Target, an HMA domain-containing protein from Bacteroidota (possibly one domain of it): MKTLKIFIILLVLTTGIAKAQFTKAELQVSGLTCALCAKAAEKSLKSLPFIGEIKTDLIRNTYLLTFKPGEQVNFDQISKKVRDAGFFVNNLKATFNFAGIQVADNHFSYGGDTFQLMNAGKSPEGETALTIIDKGFAPKSVSKKYLGQLADTPASGSGRVYHVAI

Starting nanobody (VHH): QVQLQESGGGLVQAGGSLRLSCAKSGRTSGIVAMGWFRQAPGKEREFVAAIFLNIGFTNYADSVKGRFTILRDKGMNTAYLQMNSLEPEDTAVYYCAAARRGGGFDEKNLFWGQGTQVTVSS

Predicted complex (target, then binder):
């Protein structure tokens, strides 16, 4: 009985080897200056099925989002939930584990989405924080700064394309 | 400026109910939350309830939980405070407040109505 339980626990641990996925994000929200405001934004974000734990820092106006393993993360939905609560995304830095992901021409695909690396000097490895710079994820000054670069780098294929910086 | 018009205050006996209304008008763009504060004689103004208009999220002071309900109309132009099981300690001037995006729900950053008197007799 005890040996079978130990064996089952060990099997679960070995099957928990890290895979290519988004694991967490640091979300900074503009206008989040009070506890009530923070609870409203948190409640809105918690309605998303791929979000697990949320840790809130009112001093920095940030949320640490932990994503559920194996769930597909939808960043446009994160931005929408922040706006629905009456706030704006100021910065979204999402950590991606590049295990087994091939980056070609500064692009990689994950979960049906394409991600364009705007400033990677060489292929990222392991857990790497990616800052999303698209409209709805950054202040206008930041997204305008990259507009020329976005126009000069054609998006591939179909589906949603996110532009990210390291 | 956003303008807040309150109504529904008055005199009620203990155990009774009242419904306060607050309609916003004027420069309402960017108003994301509405709520109520109250000030009893000799006391500081205190938070009562708030609602975030787009998402329907509500929050209440502990002293009114279970007795008061904050609601909004479908047009998100009016907030209501349904006050049930009123007690003499609920006697106060009730102020509607509104928060603009980015300002928070801090008293110094809020837009205020004129206040409406609620009096609960024993």
């Amino acid at each position: 009985m005890k040996t079978l339980k130990i064996f089952i626990i060990l099997l679960v641990l070995t099957t928990g080897i890290a895979k290519a996925q988004f694991t967490k994000a640091e979300l900074q929200v503009s206008g989040l200056t009070c506890a009530l405001c923070a609870k409203a934004a948190e409640k809105s974000l918690k309605s998303l099925p791929f979000i697990g734990e949320i840790k809130t820092d009112l001093i920095r106006n940030t949320y640490l989002l932990t994503f559920k393993p194996g769930e597909q993360v939808n960043f446009d939905q994160i931005s929408k939930k922040v706006r629905d609560a009456g706030f704006f995304v100021n910065n979204l830095k999402a950590t991606f584990n590049f295990a087994g992901i091939q980056v070609a021409d500064n692009h990689f695909s994950y979960g049906g989405d394409t991600f364009q690396l705007m400033n990677a000097g060489k292929s990222p490895e392991g857990e790497t924080a990616l800052t999303i710079i698209d409209k709805g994820f950054a202040p206008k000054s930041v997204s305008k700064k990259y507009l020329g670069q976005l126009a000069d780098t054609p998006a591939s294929g179909s589906g949603r394309v996110y532009h990210v910086a390291i | 400026q956003v303008q807040l018009q309150e109504s529904g205050g008055g005199l009620v006996q203990a155990g009774g109910s009242l419904r306060l209304s607050c309609a916003k008008s004027g420069r309402t763009s960017g108003i994301v939350a509405m709520g109520w504060f109250r000030q009893a004689p000799g006391k500081e103004r205190e938070f009562v309830a708030a609602i975030f208009l787009n998402i329907g999220f509500t929050n209440y002071a502990d002293s009114v939980k279970g007795r008061f309900t904050i609601l909004r109309d479908k047009g998100m132009n009016t907030a209501y405070l349904q006050m049930n099981s009123l007690e003499p300690e609920d006697t106060a001037v009730y102020y509607c407040a509104a928060a603009r995006r980015g300002g928070g729900f801090d008293e110094k950053n809020l837009f205020w109505g004129q206040g409406t008197q609620v009096t609960v007799s024993s």

The site on the target combines helical residues (Leu36, Cys37, Lys39, Ala40, Lys43, Ser44 and Arg83 to Ala85) with loop residues (Gly31, Thr33, Cys34 and Gly86 to Phe88). At the start, the binder's CDR2 lies mainly against the helices, while CDR1 and CDR3 reach the loop at Gly86. Numbering is sequential along each chain, and all substitutions are in the binder. Every structure and binding effect here is computed, and none is measured.

Trial 1 changes asparagine 54 to arginine and arginine 101 to phenylalanine. Asn54 grazes target Asp84, and Arg101 lies against target Gly86, Phe87 and Phe88. Against the starting design, the pair is predicted to win on binding by a wide margin. Arg54 forms a salt bridge with Asp84, while Phe101 keeps the loop contacts and adds target Arg83. Charge pairing and an aromatic ring on a nonpolar patch may both help. This becomes the working design.

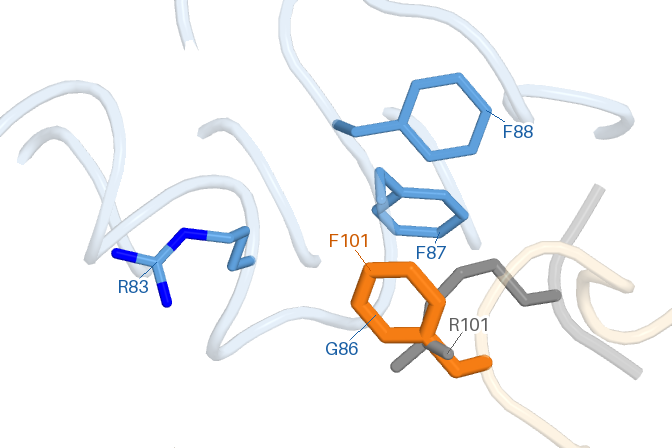
Arginine 101 to phenylalanine beside target Arg83 and Gly86 to Phe88, with the old side chain gray, the new one orange and target residues blue. Only one of the repeated predictions is pictured each time, with dashes for its possible hydrogen bonds; some don't hold up in repeat predictions, and the text doesn't count them.

Trial 2 changes lysine 108, which has no steady contact with the target, to glutamate. The modelled interface is plausibly less stable. Glu108 makes no steady contact either. Elsewhere, binder Arg54 now sits near the like-charged target Lys80, though any link to the loss is uncertain. Lys108 stays.

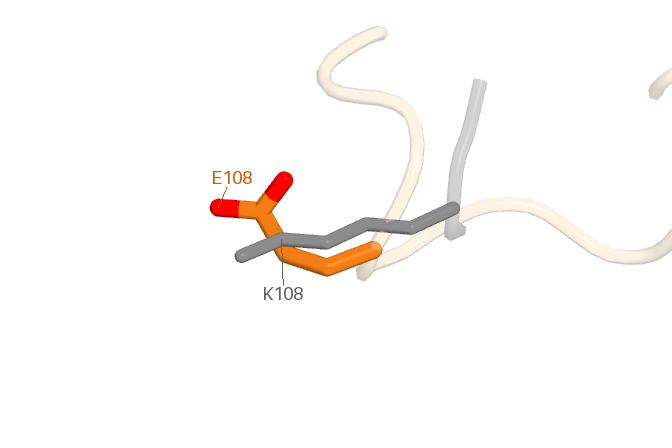
Lysine 108 to glutamate, with no target residue near enough to draw.

Trial 3 changes arginine 54 to isoleucine and phenylalanine 57 to serine. Arg54 pairs with target Asp84, and Phe57 rests on target Leu36, Lys39, Ala40 and Lys43. With both substitutions present, the binder's hold is expected to loosen sharply. No reliable placement on the target emerges. Losing a salt bridge and a broad ring together could explain this, and neither substitution is kept.

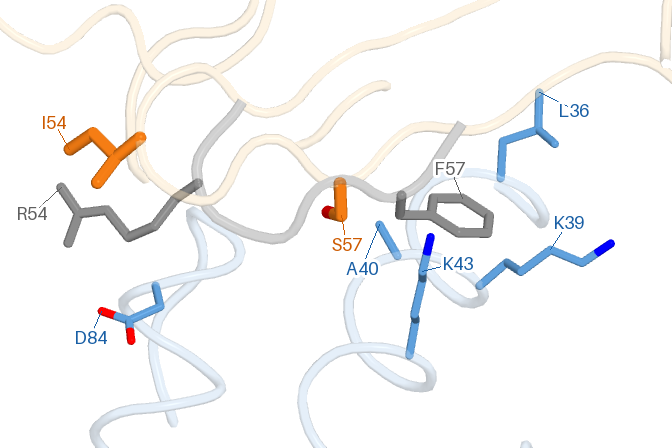
Phenylalanine 57 to serine and arginine 54 to isoleucine, with target Leu36, Lys39, Ala40, Lys43 and Asp84.

Trial 4 changes aspartate 106, which brushes target Thr33, to asparagine. In the prediction, the binder performs much like the working design. Asn106 gains a hydrogen bond to Thr33, but an exposed bond may offer little over bonding to water. Asp106 stays.

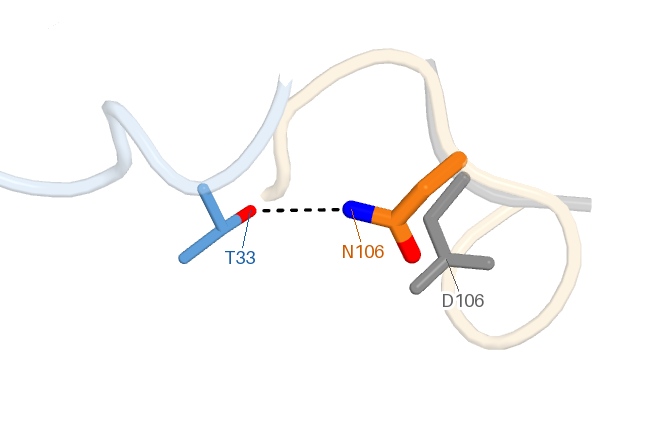
Aspartate 106 to asparagine beside target Thr33.

Trial 5 changes glycine 103, also in slight contact with target Thr33, to glutamate. Against the working design, the variant likely wins on computed binding. Glu103 has no steady target contact, so the contacts do not explain the gain. An effect on CDR3 shape or overall charge is possible. Glu103 joins the working design.

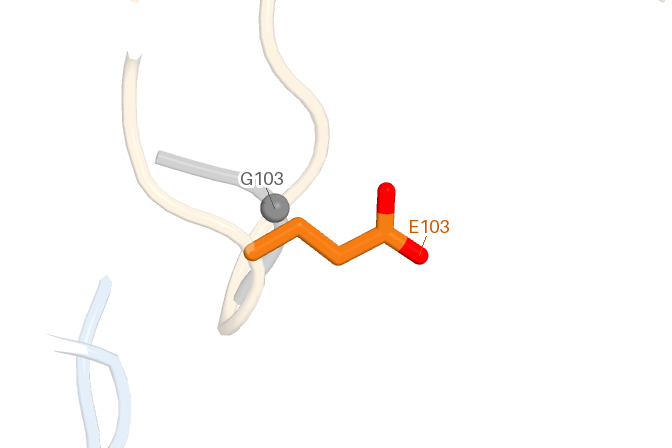
Glycine 103 to glutamate, with no target residue within drawing range.

Trial 6 changes isoleucine 55 to valine and glutamate 103 to glycine. Ile55 sits against target Ala40, Ser44, Asp84 and Ala85, while Glu103 has no steady partner. The predicted interface is much less stable. The shorter Val55 keeps Asp84 and Ala85 but loses Ala40 and Ser44, and Gly103 again brushes Thr33. Poorer filling between the helices probably adds to the cost of undoing trial 5. Both are set aside.

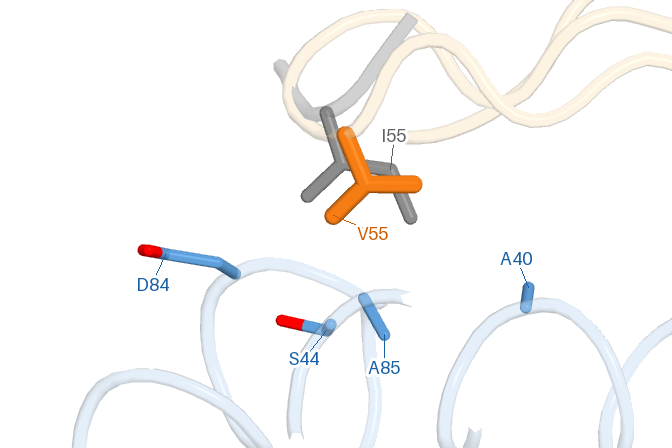
Isoleucine 55 to valine among target Ala40, Ser44, Asp84 and Ala85.

Trial 7 changes lysine 108 to glutamate again, now alongside Glu103. The lysine still has no steady target contact. With this substitution, the binder's hold is predicted to loosen. The glutamate again finds no partner, so the repeated loss has no explanation in direct contacts. Lys108 stays.

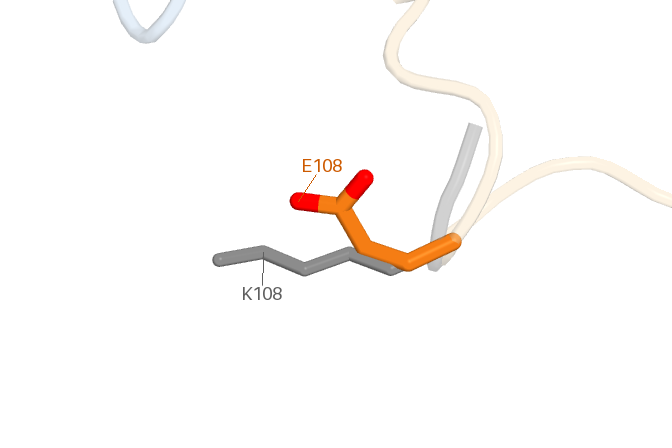
Lysine 108 to glutamate, with no target residue close enough to show.

Trial 8 changes phenylalanine 101 to arginine and glutamate 103 to glycine. Phe101 covers target Arg83 and Gly86 to Phe88, and Glu103 lacks a steady contact. The binder is computed to underperform the working design by far. Arg101 hydrogen-bonds to the backbone of Arg83 and keeps Gly86 and Phe88, but misses Phe87, while Gly103 grazes Thr33. Binder Phe47 and Phe105 also lose target Leu36. The new bond seems a poor trade for this packing, although losing Glu103 probably contributes too. Neither is kept.

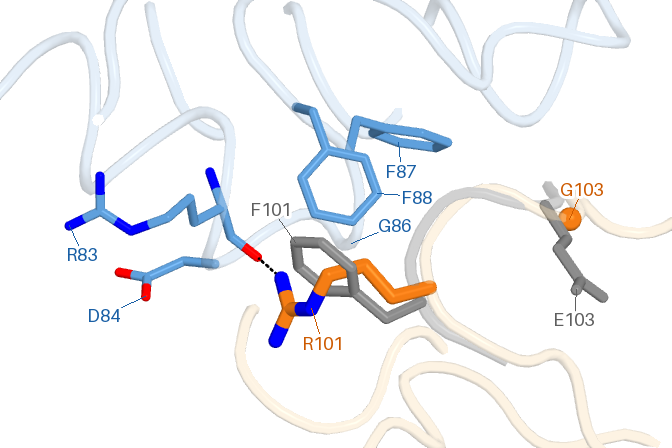
Phenylalanine 101 to arginine and glutamate 103 to glycine, with target Arg83, Asp84 and Gly86 to Phe88.

Trial 9 changes phenylalanine 57 to isoleucine and glycine 102 to tyrosine. Phe57 lies along the target helix from Leu36 to Lys43, and Gly102 makes a backbone-to-backbone hydrogen bond with target Gly86. Against the working design, the pair likely loses heavily on predicted binding. The complex has no dependable arrangement. Isoleucine may cover the helix poorly, or tyrosine may crowd the close backbone approach. Both are dropped.

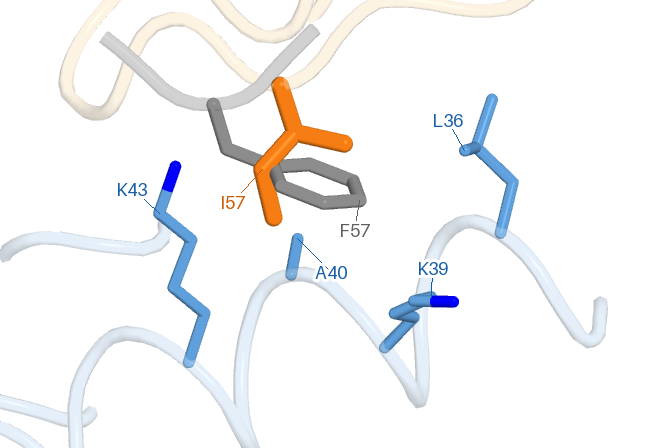
Phenylalanine 57 to isoleucine beside target Leu36, Lys39, Ala40 and Lys43.

Trial 10 changes phenylalanine 105, which presses on target Leu36, to isoleucine. The modelled interface is far less stable, and the binder cannot be placed with confidence. Because this substitution comes alone, it suggests that hydrophobicity is not enough here. The flat ring may fit Leu36, or support CDR3, in a way a branched chain cannot. Phe105 stays.

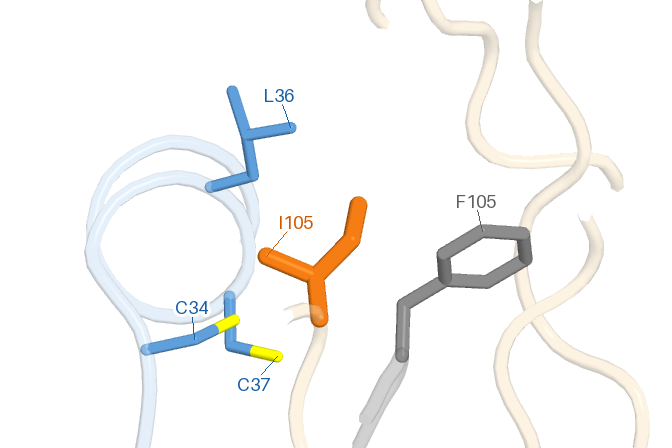
Phenylalanine 105 to isoleucine near target Cys34, Leu36 and Cys37.

Trial 11 changes arginine 54 to asparagine and phenylalanine 101 to alanine. The old residues supply the salt bridge to target Asp84 and the cover over target Arg83 and Gly86 to Phe88. With both replaced, the predicted hold loosens greatly. Asn54 only skims Asp84, and Ala101 reaches just Gly86 and Phe88. This fits trial 1, but again leaves each position's share unknown. The working design is unchanged.

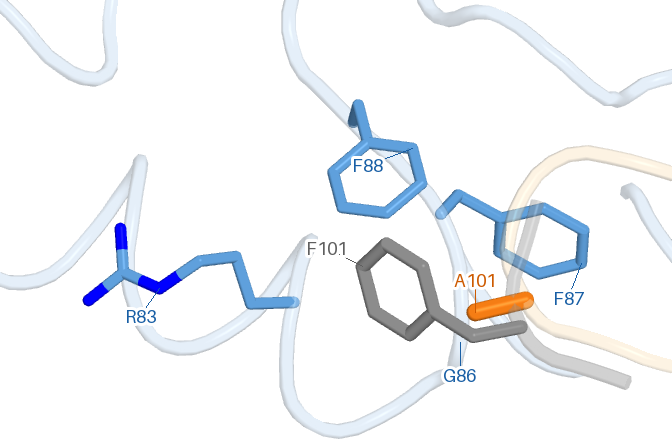
Phenylalanine 101 to alanine beside target Arg83 and Gly86 to Phe88.

Trial 12 changes glycine 102 to asparagine and aspartate 106 to tyrosine. Gly102 bonds to the backbone of target Gly86, and Asp106 lightly touches target Thr33. The binder is predicted to fall far short of the working design. Asn102 keeps the backbone bond, hydrogen-bonds to target Ser30, and lies against it and Phe88. Tyr106 bonds to the Thr33 backbone and rests on Thr33 and Cys34. These added contacts do not explain the loss, though the larger side chains might strain CDR3. Neither is kept.

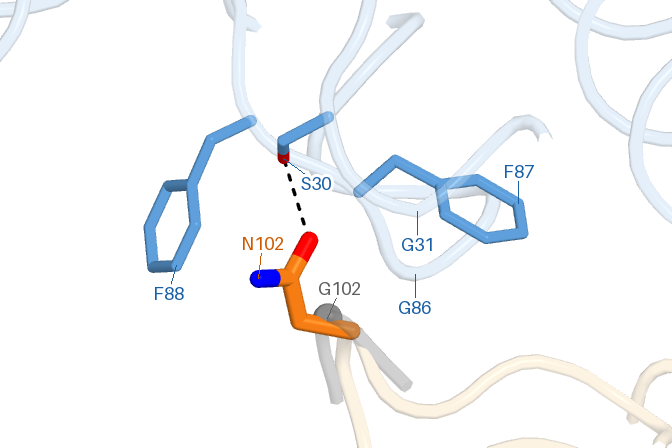
Glycine 102 to asparagine near target Ser30, Gly31 and Gly86 to Phe88.

Trial 13 changes glycine 30 to serine and glycine 104 to proline. Binder Gly30 has no steady target contact, and Gly104 grazes target Gly31, Cys37 and Phe87. Against the working design, the pair likely wins on modelled binding. The serine still has no steady partner, while Pro104 settles against target Cys34. Proline may add nonpolar contact and stiffen CDR3, but a contribution from the serine cannot be excluded. Both join the working design.

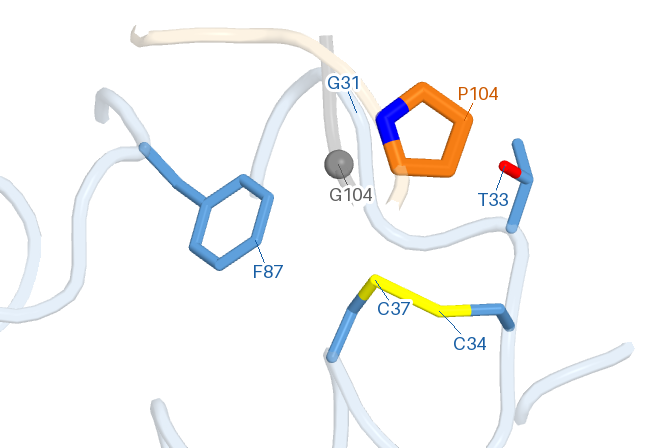
Glycine 104 to proline among target Gly31, Thr33, Cys34, Cys37 and Phe87.

Trial 14 changes valine 32 to asparagine and phenylalanine 105 to methionine. Val32 rests on target Gly86, and Phe105 on target Leu36. The computed interface is plausibly less stable. Asn32 keeps Gly86 and bonds to the backbone of target Ala85, but Met105 only skims Cys34, Leu36 and Cys37. Binder Ile55 also loses target Ser44. Weaker packing without the ring would agree with trial 10, although Asn32 may share the cost. Both are dropped.

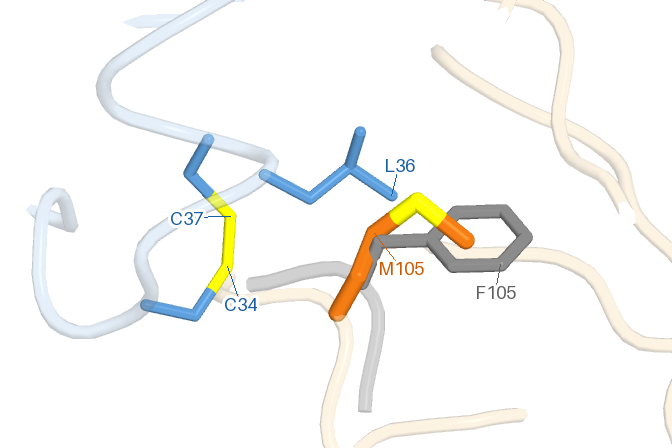
Phenylalanine 105 to methionine near target Cys34, Leu36 and Cys37.

Trial 15 changes phenylalanine 52 to tryptophan and glutamate 103 to alanine. Phe52 contacts target Leu36, Ala40 and Phe87, and Glu103 now brushes Phe87. With both present, the binder's hold is expected to stay about the same. Trp52 keeps Leu36 and Ala40 and trades Phe87 for Ala85, with a hydrogen bond to its backbone. Ala103 still brushes Phe87. Both substitutions may be tolerated, or their effects may cancel. Neither is adopted.

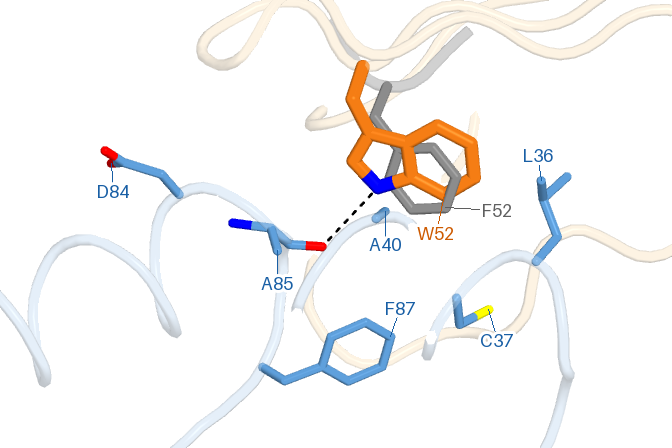
Phenylalanine 52 to tryptophan among target Leu36, Cys37, Ala40, Asp84, Ala85 and Phe87.

The best design overall comes from trial 13 and carries Ser30, Arg54, Phe101, Glu103 and Pro104. It is predicted to bind far better than the start, with moderate confidence in the modelled interface.

Final sequence: QVQLQESGGGLVQAGGSLRLSCAKSGRTSSIVAMGWFRQAPGKEREFVAAIFLRIGFTNYADSVKGRFTILRDKGMNTAYLQMNSLEPEDTAVYYCAAARFGEPFDEKNLFWGQGTQVTVSS

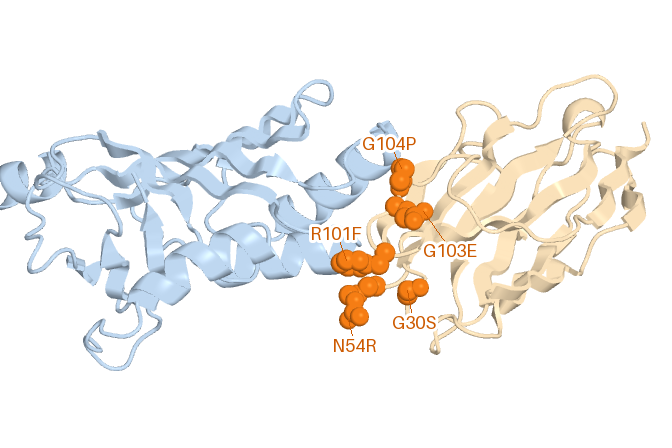
The whole final complex, with the target pale blue, the binder pale orange and side chains that differ from the start as orange spheres.

For this target, the predictions favor a largely aromatic binder surface. Framework Phe47, along with Phe52, Phe57, Asn59 and Phe105, gathers around target Leu36, and the evidence for needing a ring is most direct at position 105. Ile55 spans the helices at target Ala40, Ser44, Asp84 and Ala85, with Arg54 offering a positive charge to Asp84. Along the target's Gly86 loop, the favored residues are Val32, an aromatic at 101 and glycine at 102 making its backbone bond, with Pro104 nearby against target Cys34. Many of these preferences rest on paired substitutions. Glutamate is favored over glycine at 103, and lysine over glutamate at 108, for reasons the contacts do not reveal.

The predictions argue against shrinking the side chains at 55, 57 and 101, replacing the ring at 105, or enlarging 102. They also give little reason to chase extra hydrogen bonds, since the variants that add them tie or lose.